The target was large ribosomal subunit protein uL1 from Methanobrevibacter smithii.

Target sequence: MTQEVLEAVKEAKEQSKPRNFTQSVDMIVNIRDLDVKKPENRFNEEVTLPNGRGKEVKIGVIADGELIVQAKDAGVALVINKADLEELGKDRKAAKKAANSVDFFIAQADMMPLVGRFLGPILGPRNKMPKPVPASIKLDPLLERLQSTVKVGIKQQPAIQIIVGSQDMSDEDLAENIETVLTVLDRHLDKGRNQIKSMFIKTTMGPIVRVI

Starting minibinder sequence: MKELTKEERALIYAHIVQRFMEYLYEYDDLGPEEAYEVLKQEFPNQYSEEQREVVNKLMEEFKEEFLNQ

A model of the two together, with the target as the first chain:
């Protein structure tokens, strides 16, 4: 498996045409014998990649009080206070633009009911519902961890597609990240890796390379 | 069993909101009642036995706030 993953990463990068931006490296896994209508077969887990993502992760923070001050001091990509949240609830186009501008949201826990009301219809379908945090949290360690974090999950389809790094990372570091994701999948599947129907690796705009 | 702080209760409620919105919008044919029933079956099981009574109470508060309008 690890050698096959490494060779597929090399091939995916070789088959990728040059672009004027650094492409992500994605992993696509299709799963057999899984009924996604059953709640126990769904999950959404934050996974810290051992070698990071290779690109800056943009974080939006929905907060007031001390936490919003920490967010501003940290220089996060987007800061939304209570008034901003209410205004976004009235302007669907602005809400979609805000949602698409960041990779993760963090929200002060006592603001999550308002987030659900005003942004739920926008953030839910995008798998961007915020990570709730206590108002007392020290934000910087969480922001640092999120720079290496991806969401791995099964929702409406018995399949995942996840970013496992960027084309600028070494093939070995990408392979290690991919194996980490496979270990998470193994934990969530009744028959582990034997339920993998197919697995592919690709750059964002590149052709797929089959591993399984 | 320790009583939950205001902050701990807010965090649990926030997770209820998060998961409900994910269920409601991740499935094409679930309405709010169906999404709540899915959540009710699974969400409390993630908590210890000593916390589960409080979690169930927060689930009912969520239902009243978001579904019984």
């Amino acid at each position: 498996m690890t050698q096959e993953v490494l060779e597929a990463v090399k091939e995916a990068k070789e088959q990728s045409k040059p672009r004027n931006f650094t492409q992500s490296v994605d992993m696509i896994v299709n799963i057999r014998d899984l009924d996604v209508k059953k709640p126990e077969n769904r999950f959404n887990e934050e996974v810290t990649l051992p070698n990071g993502r290779g690109k800056e992760v943009k974080i939006g923070v929905i907060a007031d009080g001390e936490l919003i001050v920490q967010a501003k001091d940290a220089g996060v990509a987007l800061v939304i206070n209570k008034a901003d949240l209410e205004e976004l609830g009235k302007d669907r186009k602005a809400a979609k633009k805000a949602a698409n501008s960041v990779d993760f949201f963090i929200a002060q826990a006592d603001m999550m009911p308002l987030v659900g009301r005003f942004l739920g219809p926008i953030l839910g379908p995008r798998n961007k519902m915020p990570k709730p945090v206590p108002a007392s949290i020290k934000l910087d360690p969480l922001l640092e961890r999120l720079q290496s974090t991806v969401k791995v999950g099964i929702k409406q389809q018995p399949a995942i597609q996840i970013i496992v790094g960027s084309q600028d990372m070494s093939d070995e570091d990408l392979a290690e990240n991919i194996e980490t994701v496979l270990t998470v999948l193994d934990r969530h599947l009744d028959k582990g890796r034997n339920q993998i129907k197919s697995m592919f690796i690709k750059t964002t705009m590149g052709p797929i390379v089959r591993v399984i | 069993m320790k009583e939950l702080t205001k902050e701990e209760r807010a965090l649990i409620y926030a997770h209820i909101v998060q998961r409900f919105m994910e269920y409601l919008y991740e499935y094409d044919d679930l309405g709010p009642e169906e999404a709540y029933e899915v959540l009710k079956q699974e969400f409390p099981n993630q908590y210890s036995e000593e916390q589960r009574e409080v979690v169930n109470k927060l689930m009912e508060e969520f239902k009243e706030e978001f579904l019984n309008q």

All structures and binding effects described here were computed, not measured.

Ala14→Phe/Glu26→Asn vs. the starting design, the first baseline: predicted weaker. Binder Ala14 had nestled against target Ala109, Met112 and Pro132, and the variant could not be placed reliably. A phenyl ring may have been too large for a spot that fitted a methyl group, though this design alone could not separate the two substitutions.

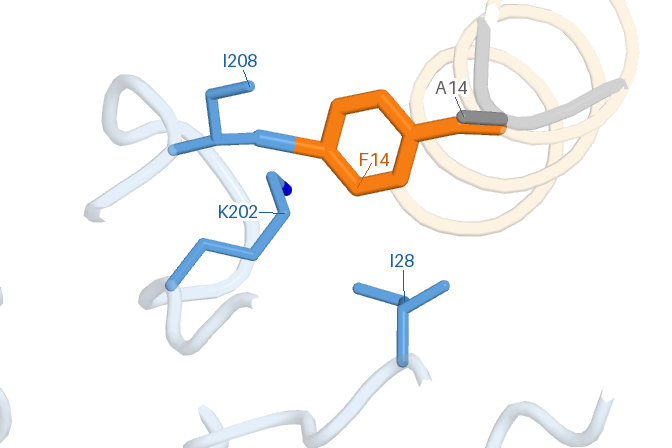
Ala14→Phe, with the old binder laid onto the new pose, the old side chain in gray, the new one in orange, and target Ile28, Lys202 and Ile208 in blue. Throughout, dashed lines are the polar contacts of just the one model drawn; some don't hold up in repeat predictions, and the text doesn't count them.

For the Glu26→Asn variant, binding was expected to be stronger than the baseline's. At the end of binder helix 1, the residue stayed against target Lys155, while its backbone hydrogen bond moved from target Gln156 to Arg42. The shorter, neutral side chain may have let the helix end settle better. Asn26 was carried forward, and its success pointed to Phe14 as the earlier liability.

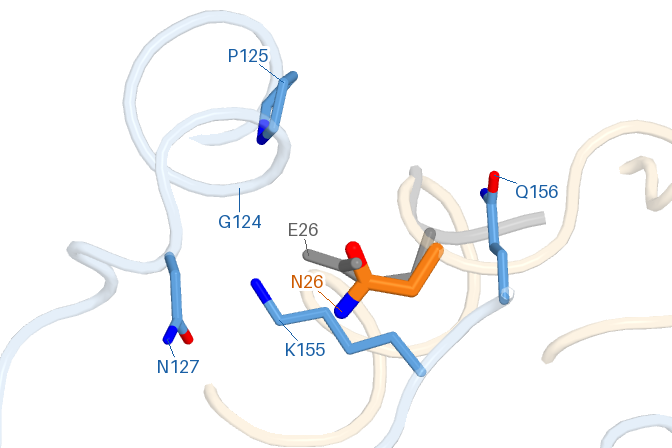
Glu26→Asn with target Gly124, Pro125, Asn127, Lys155 and Gln156.

The mutant Met21→Phe/Gly31→Lys was classified, by prediction, as affinity-enhancing. Binder Phe21, in helix 1, covered target Gly116, Gly120 and Met129 just as methionine had. Glycines leave a helix surface exposed, which plausibly suited a flat ring. Binder loop position 31 made no lasting target contact before or after, while binder Glu65 gained a salt bridge to target Arg117. Both substitutions entered the baseline.

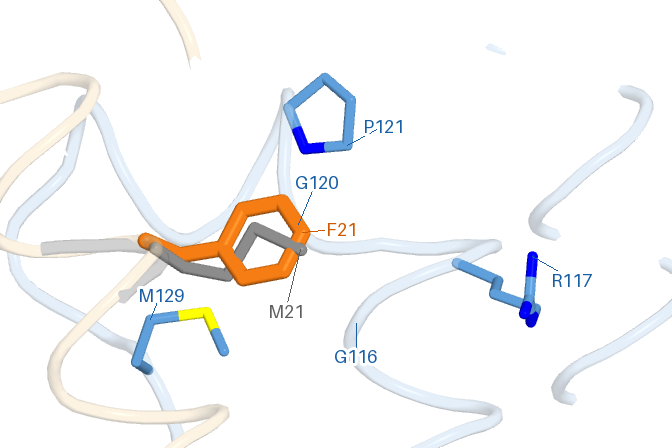
Met21→Phe with target Gly116, Arg117, Gly120, Pro121 and Met129.

Ala14→Phe/Tyr27→Glu likely made a far looser binder than the baseline, as modelled. No dependable pose emerged. Besides the suspected crowding at position 14, the binder lost a loop tyrosine that had rested on target Arg42 and Lys155. A negative charge meeting those basic residues might seem attractive, but nothing here supported it, and the cost could not be divided between the substitutions.

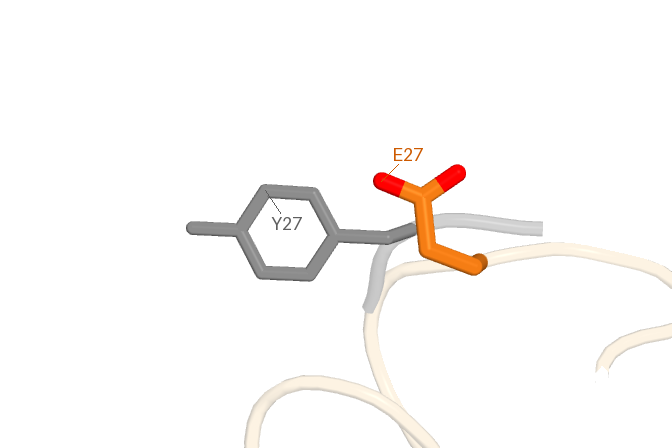
Tyr27→Glu, with the old binder laid onto the new pose and no target residue near enough to draw.

Grafting Asp29→Phe onto the baseline greatly loosened its predicted grip. Binder Asp29 lay in a loop with no persistent target contact, and the variant's placement was uncertain, so the contacts did not explain the loss. Aspartate often stabilizes turns, making a change in loop shape one possibility.

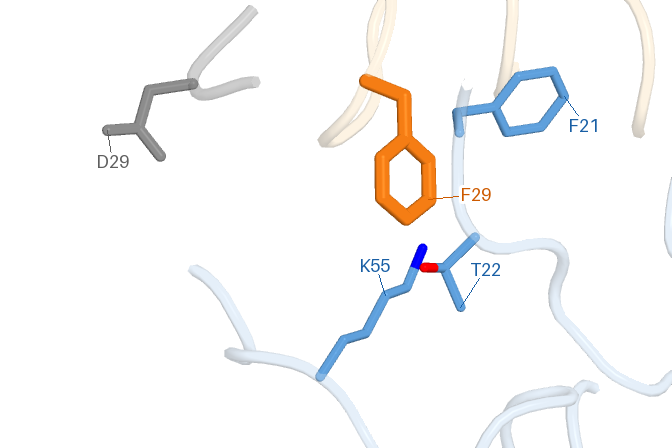
Asp29→Phe, with the old binder laid onto the new pose, beside target Phe21, Thr22 and Lys55.

The computed guess was that His15→Glu/Val17→Ile/Glu22→Gln/Tyr25→Ser weakened binding relative to the baseline. Along binder helix 1, Ile17 added target Pro113 and Gln22 reached target Met129, but Glu15 only grazed the target Pro132 that histidine had covered. Binder Ser25 hydrogen-bonded to the backbone of target Gly124 yet gave up tyrosine's contact with Pro121. Removing two rings from proline surfaces may have outweighed the gains.

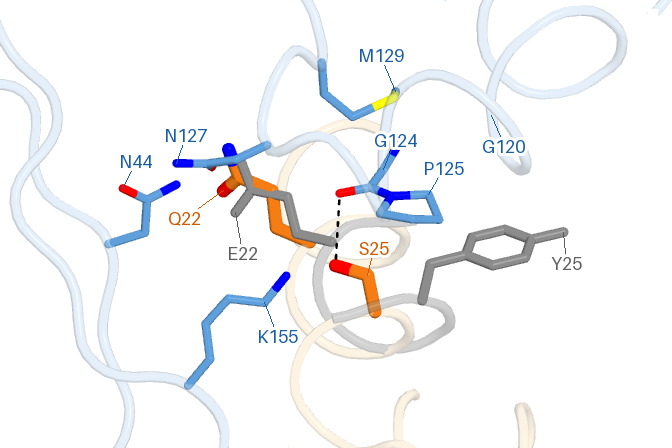
Tyr25→Ser/Glu22→Gln with target Asn44, Gly120, Gly124, Pro125, Asn127, Met129 and Lys155.

Val17→Ile/Glu22→Gln vs. the baseline: predicted roughly equivalent. Binder Ile17 again touched target Pro113 as well as Met112, and binder Gln22 merely brushed target Asn44 and Asn127. Meanwhile, binder Glu7 let go of target Pro134 and Ser136. The pair was not kept, but its neutrality implicated Glu15, Ser25 or both in the preceding loss.

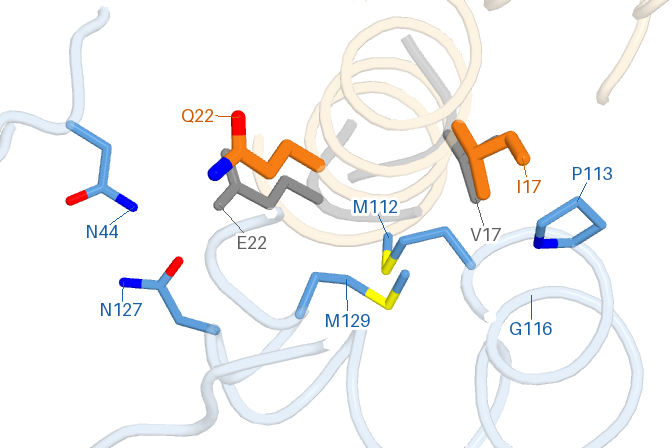
Val17→Ile/Glu22→Gln with target Asn44, Met112, Pro113, Gly116, Asn127 and Met129.

For the Val17→Leu/Asn26→His/Tyr27→Ser/Asp28→Glu variant, binding was expected to be far weaker than the baseline's. Binder Leu17 added target Pro113, and binder His26 exchanged a hydrogen bond to the target Gly124 backbone for contacts with Arg42 and Lys155. In the binder loop, Ser27 lost most of tyrosine's packing, and Glu28 lay against target Gln156 in place of aspartate's salt bridge to Arg42. A poorer fit of this loop was a plausible cause, although no substitution was isolated.

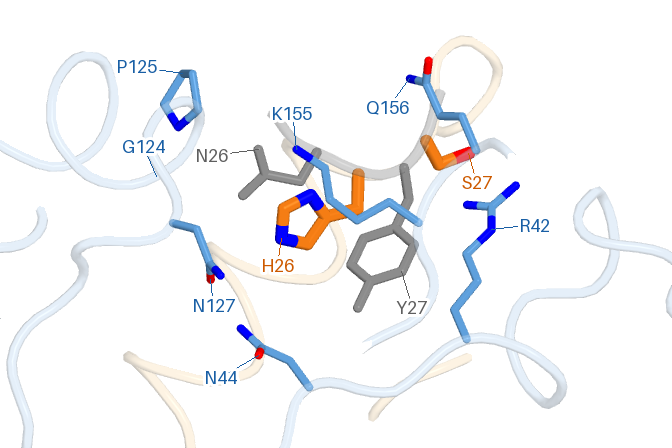
Asn26→His/Tyr27→Ser with target Arg42, Asn44, Gly124, Pro125, Asn127, Lys155 and Gln156.

Mutant: Tyr25→Met; predicted classification: strongly affinity-reducing. Binder Tyr25, late in helix 1, had spanned target Pro121, Gly124 and Pro125, and with methionine no convincing bound arrangement was found. Aromatic rings stack well on prolines, and a flexible chain probably could not supply the same broad face.

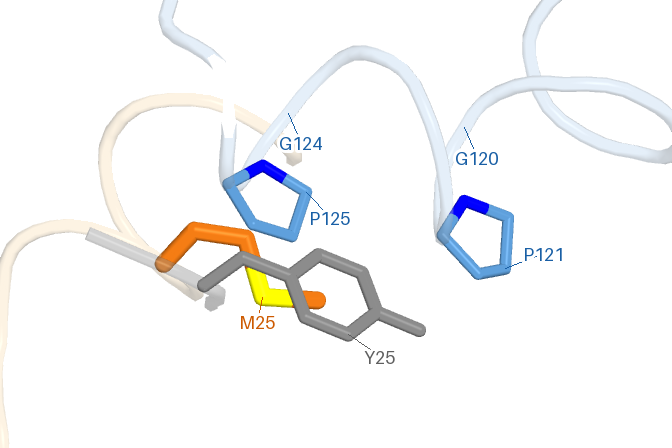
Tyr25→Met with target Gly120, Pro121, Gly124 and Pro125.

Phe21→Gln was predicted to make the binder far looser than the baseline. Glutamine still touched target Gly120 and Met129 and even hydrogen-bonded to the backbone of target Gly116. That bond presumably did not repay the cost of burying a polar amide where a hydrophobic ring had been.

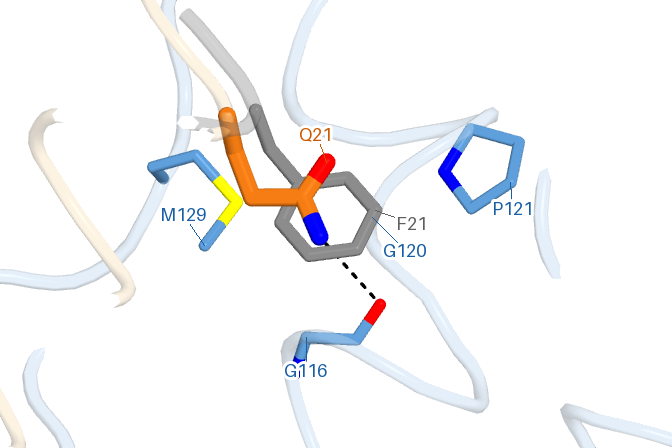
Phe21→Gln with target Gly116, Gly120, Pro121 and Met129.

Putting Phe21→Met into the baseline loosened its modelled grip. Methionine met the same target residues as the ring, but the salt bridge from binder Glu65 to target Arg117 disappeared. Because binder Lys31 remained, this reversion supported crediting Phe21 for the earlier gain. The position appeared to prefer an aromatic ring, then a flexible hydrophobic chain, with a polar amide well behind.

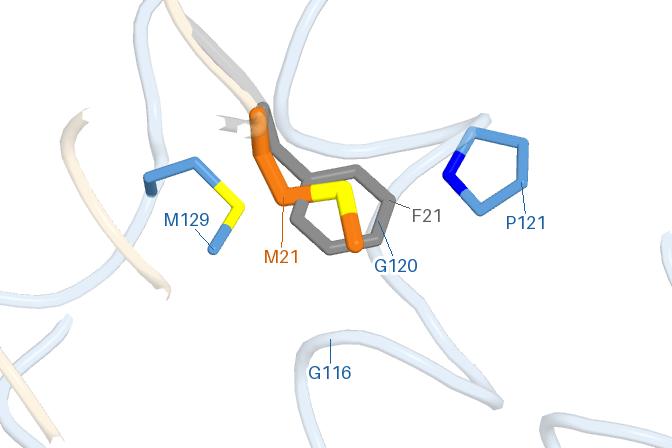
Phe21→Met with target Gly116, Gly120, Pro121 and Met129.

The prediction was that Val17→Ile/Gln18→Glu/Phe21→Met/Tyr27→Pro greatly weakened binding against the baseline. The complex was too uncertain for new contacts to be read. Binder Gln18 had hydrogen-bonded to the backbone of target Pro130, and glutamate would lack its donor group. Proline removed the ring at binder position 27 and constrained the loop, while Met21 had already fared poorly alone. Any of these could have contributed.

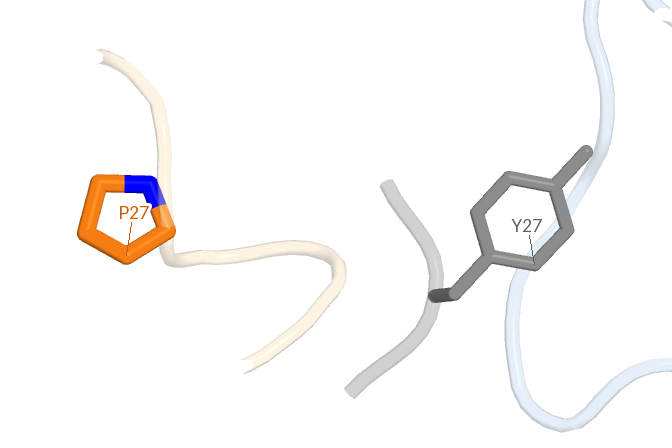
Tyr27→Pro, with the old binder laid onto the new pose and no target residue within drawing range.

Ala10→Tyr vs. the baseline: predicted weaker. Early in binder helix 1, both residues only skimmed target Ala109, so the larger side chain bought no additional packing of its own. Small contact shifts elsewhere offered no clear explanation.

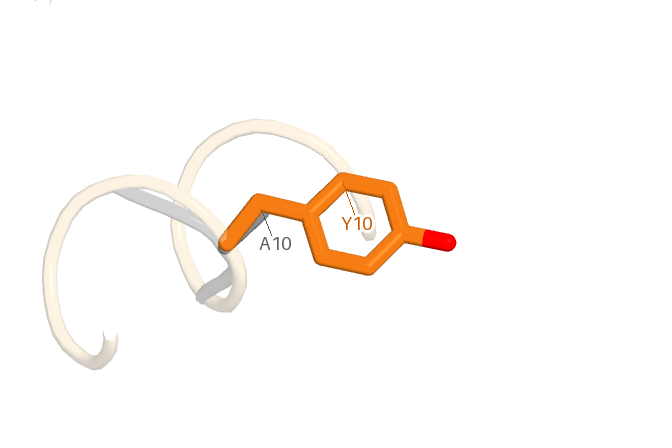
Ala10→Tyr, with no target residue close enough to show.

For the His15→Tyr/Asp29→Phe variant, the expectation was weaker binding than the baseline's. Binder Tyr15 kept the contact with target Pro132, and binder Phe29 now leaned on target Lys37 and Arg42. However, binder Glu7 lost target Pro134 and Ser136, and binder Glu65 lost its salt bridge. Phe29 was the likelier culprit, given its result alone.

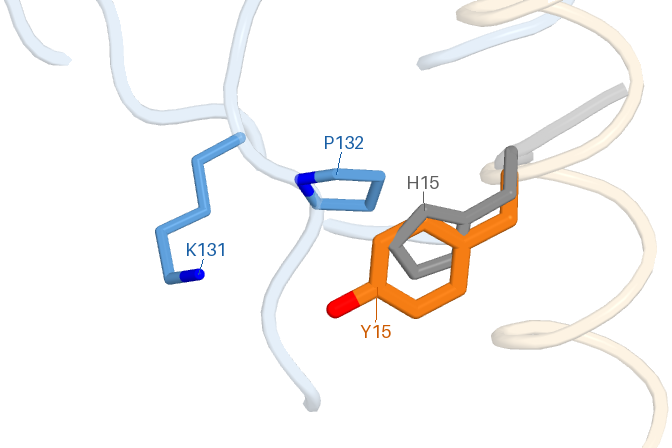
His15→Tyr with target Lys131 and Pro132.

Mutant: His15→Tyr/Gln18→Met/Glu22→Gln/Leu30→Val; predicted classification: slightly affinity-enhancing. Binder Tyr15 and Met18 both lay on target Pro132, although Met18 gave up the hydrogen bond to target Pro130. Binder Gln22 packed against target Met129 and bonded to its backbone, while Val30 in the binder loop scarcely reached target Arg42. Binder Tyr23 and Tyr27 gained hydrogen bonds to target Arg42 and the Ile154 backbone, respectively. More hydrophobic cover on the proline and the new bonds may have helped together. All four substitutions entered the baseline, with no individual credit.

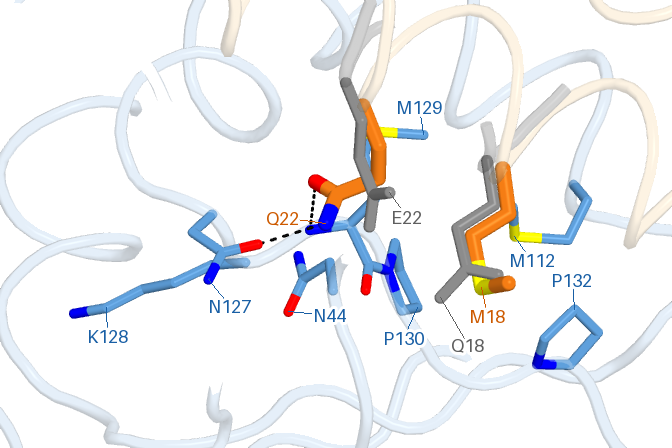
Gln18→Met/Glu22→Gln with target Asn44, Met112, Asn127, Lys128, Met129, Pro130 and Pro132.

Glu53→Lys likely left the binder neither tighter nor looser than the baseline, by computation. This position in binder helix 3 held no stable target contact with either charge, which fitted the neutral result despite some reshuffling around binder Tyr23 and Tyr27. The substitution was not kept.

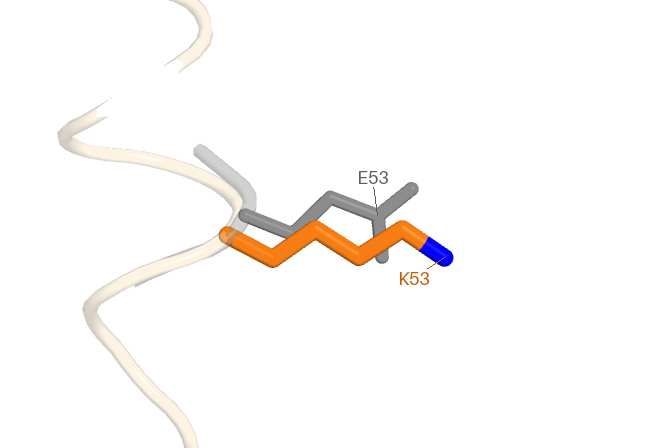
Glu53→Lys, with no target residue near enough to draw.

Grafting Tyr15→Met/Glu65→Gln onto the baseline loosened its predicted hold. Binder Met15 still touched target Pro132, but without a ring. In binder helix 3, Gln65 made a neutral hydrogen bond to target Arg117 where glutamate had packed and formed a salt bridge. Either change could have accounted for the loss, and the baseline stood.

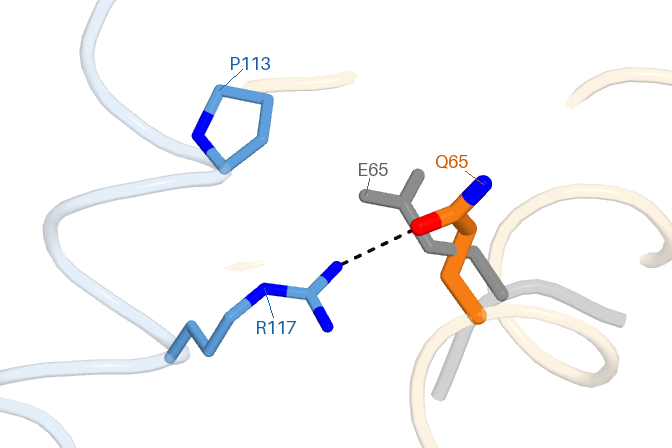
Glu65→Gln with target Pro113 and Arg117.

The best design overall carried His15→Tyr/Gln18→Met/Met21→Phe/Glu22→Gln/Glu26→Asn/Leu30→Val/Gly31→Lys. It was predicted to bind far better than the start, with moderate confidence in its modelled interface.

Final sequence: MKELTKEERALIYAYIVMRFFQYLYNYDDVKPEEAYEVLKQEFPNQYSEEQREVVNKLMEEFKEEFLNQ

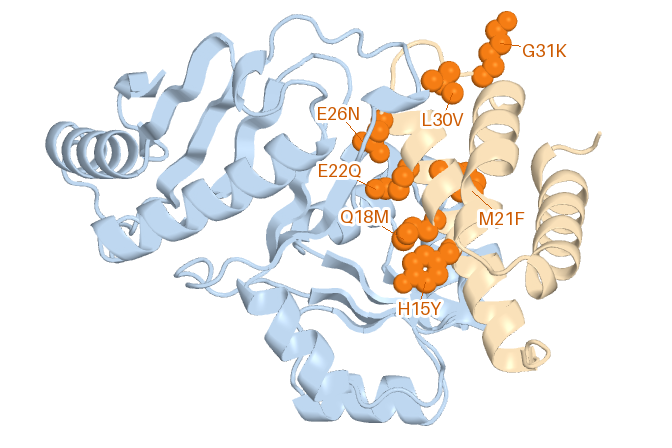
The whole final complex, with the target in pale blue, the binder in pale orange and side chains that differ from the start as orange spheres.

The predictions favored a binder that laid helix 1 across the target's proline- and glycine-rich surface. The clearest preferences were for aromatic rings: binder Phe21 over target Gly116, Gly120 and Met129, and binder Tyr25 over target Pro121, Gly124 and Pro125. Around target Pro132, they favored a small binder Ala14 amid the larger Leu11, Tyr15 and Met18, although the last two were supported only as part of a group. Asparagine was preferred to glutamate at binder position 26.

Polar contacts framed this core in the best model. Binder Glu7 bonded to target Ser136, binder Gln22 to the target Met129 backbone, binder Tyr23 to target Arg42, and binder Asp28 to target Gln156. Binder Tyr27 lay against target Arg42, Ile154 and Lys155, while binder Glu65 and Phe66 engaged target Arg117. The predictions disfavored bulky rings at binder positions 10, 14 and 29, a polar amide at 21, and every design that removed the tyrosine at 25 or 27.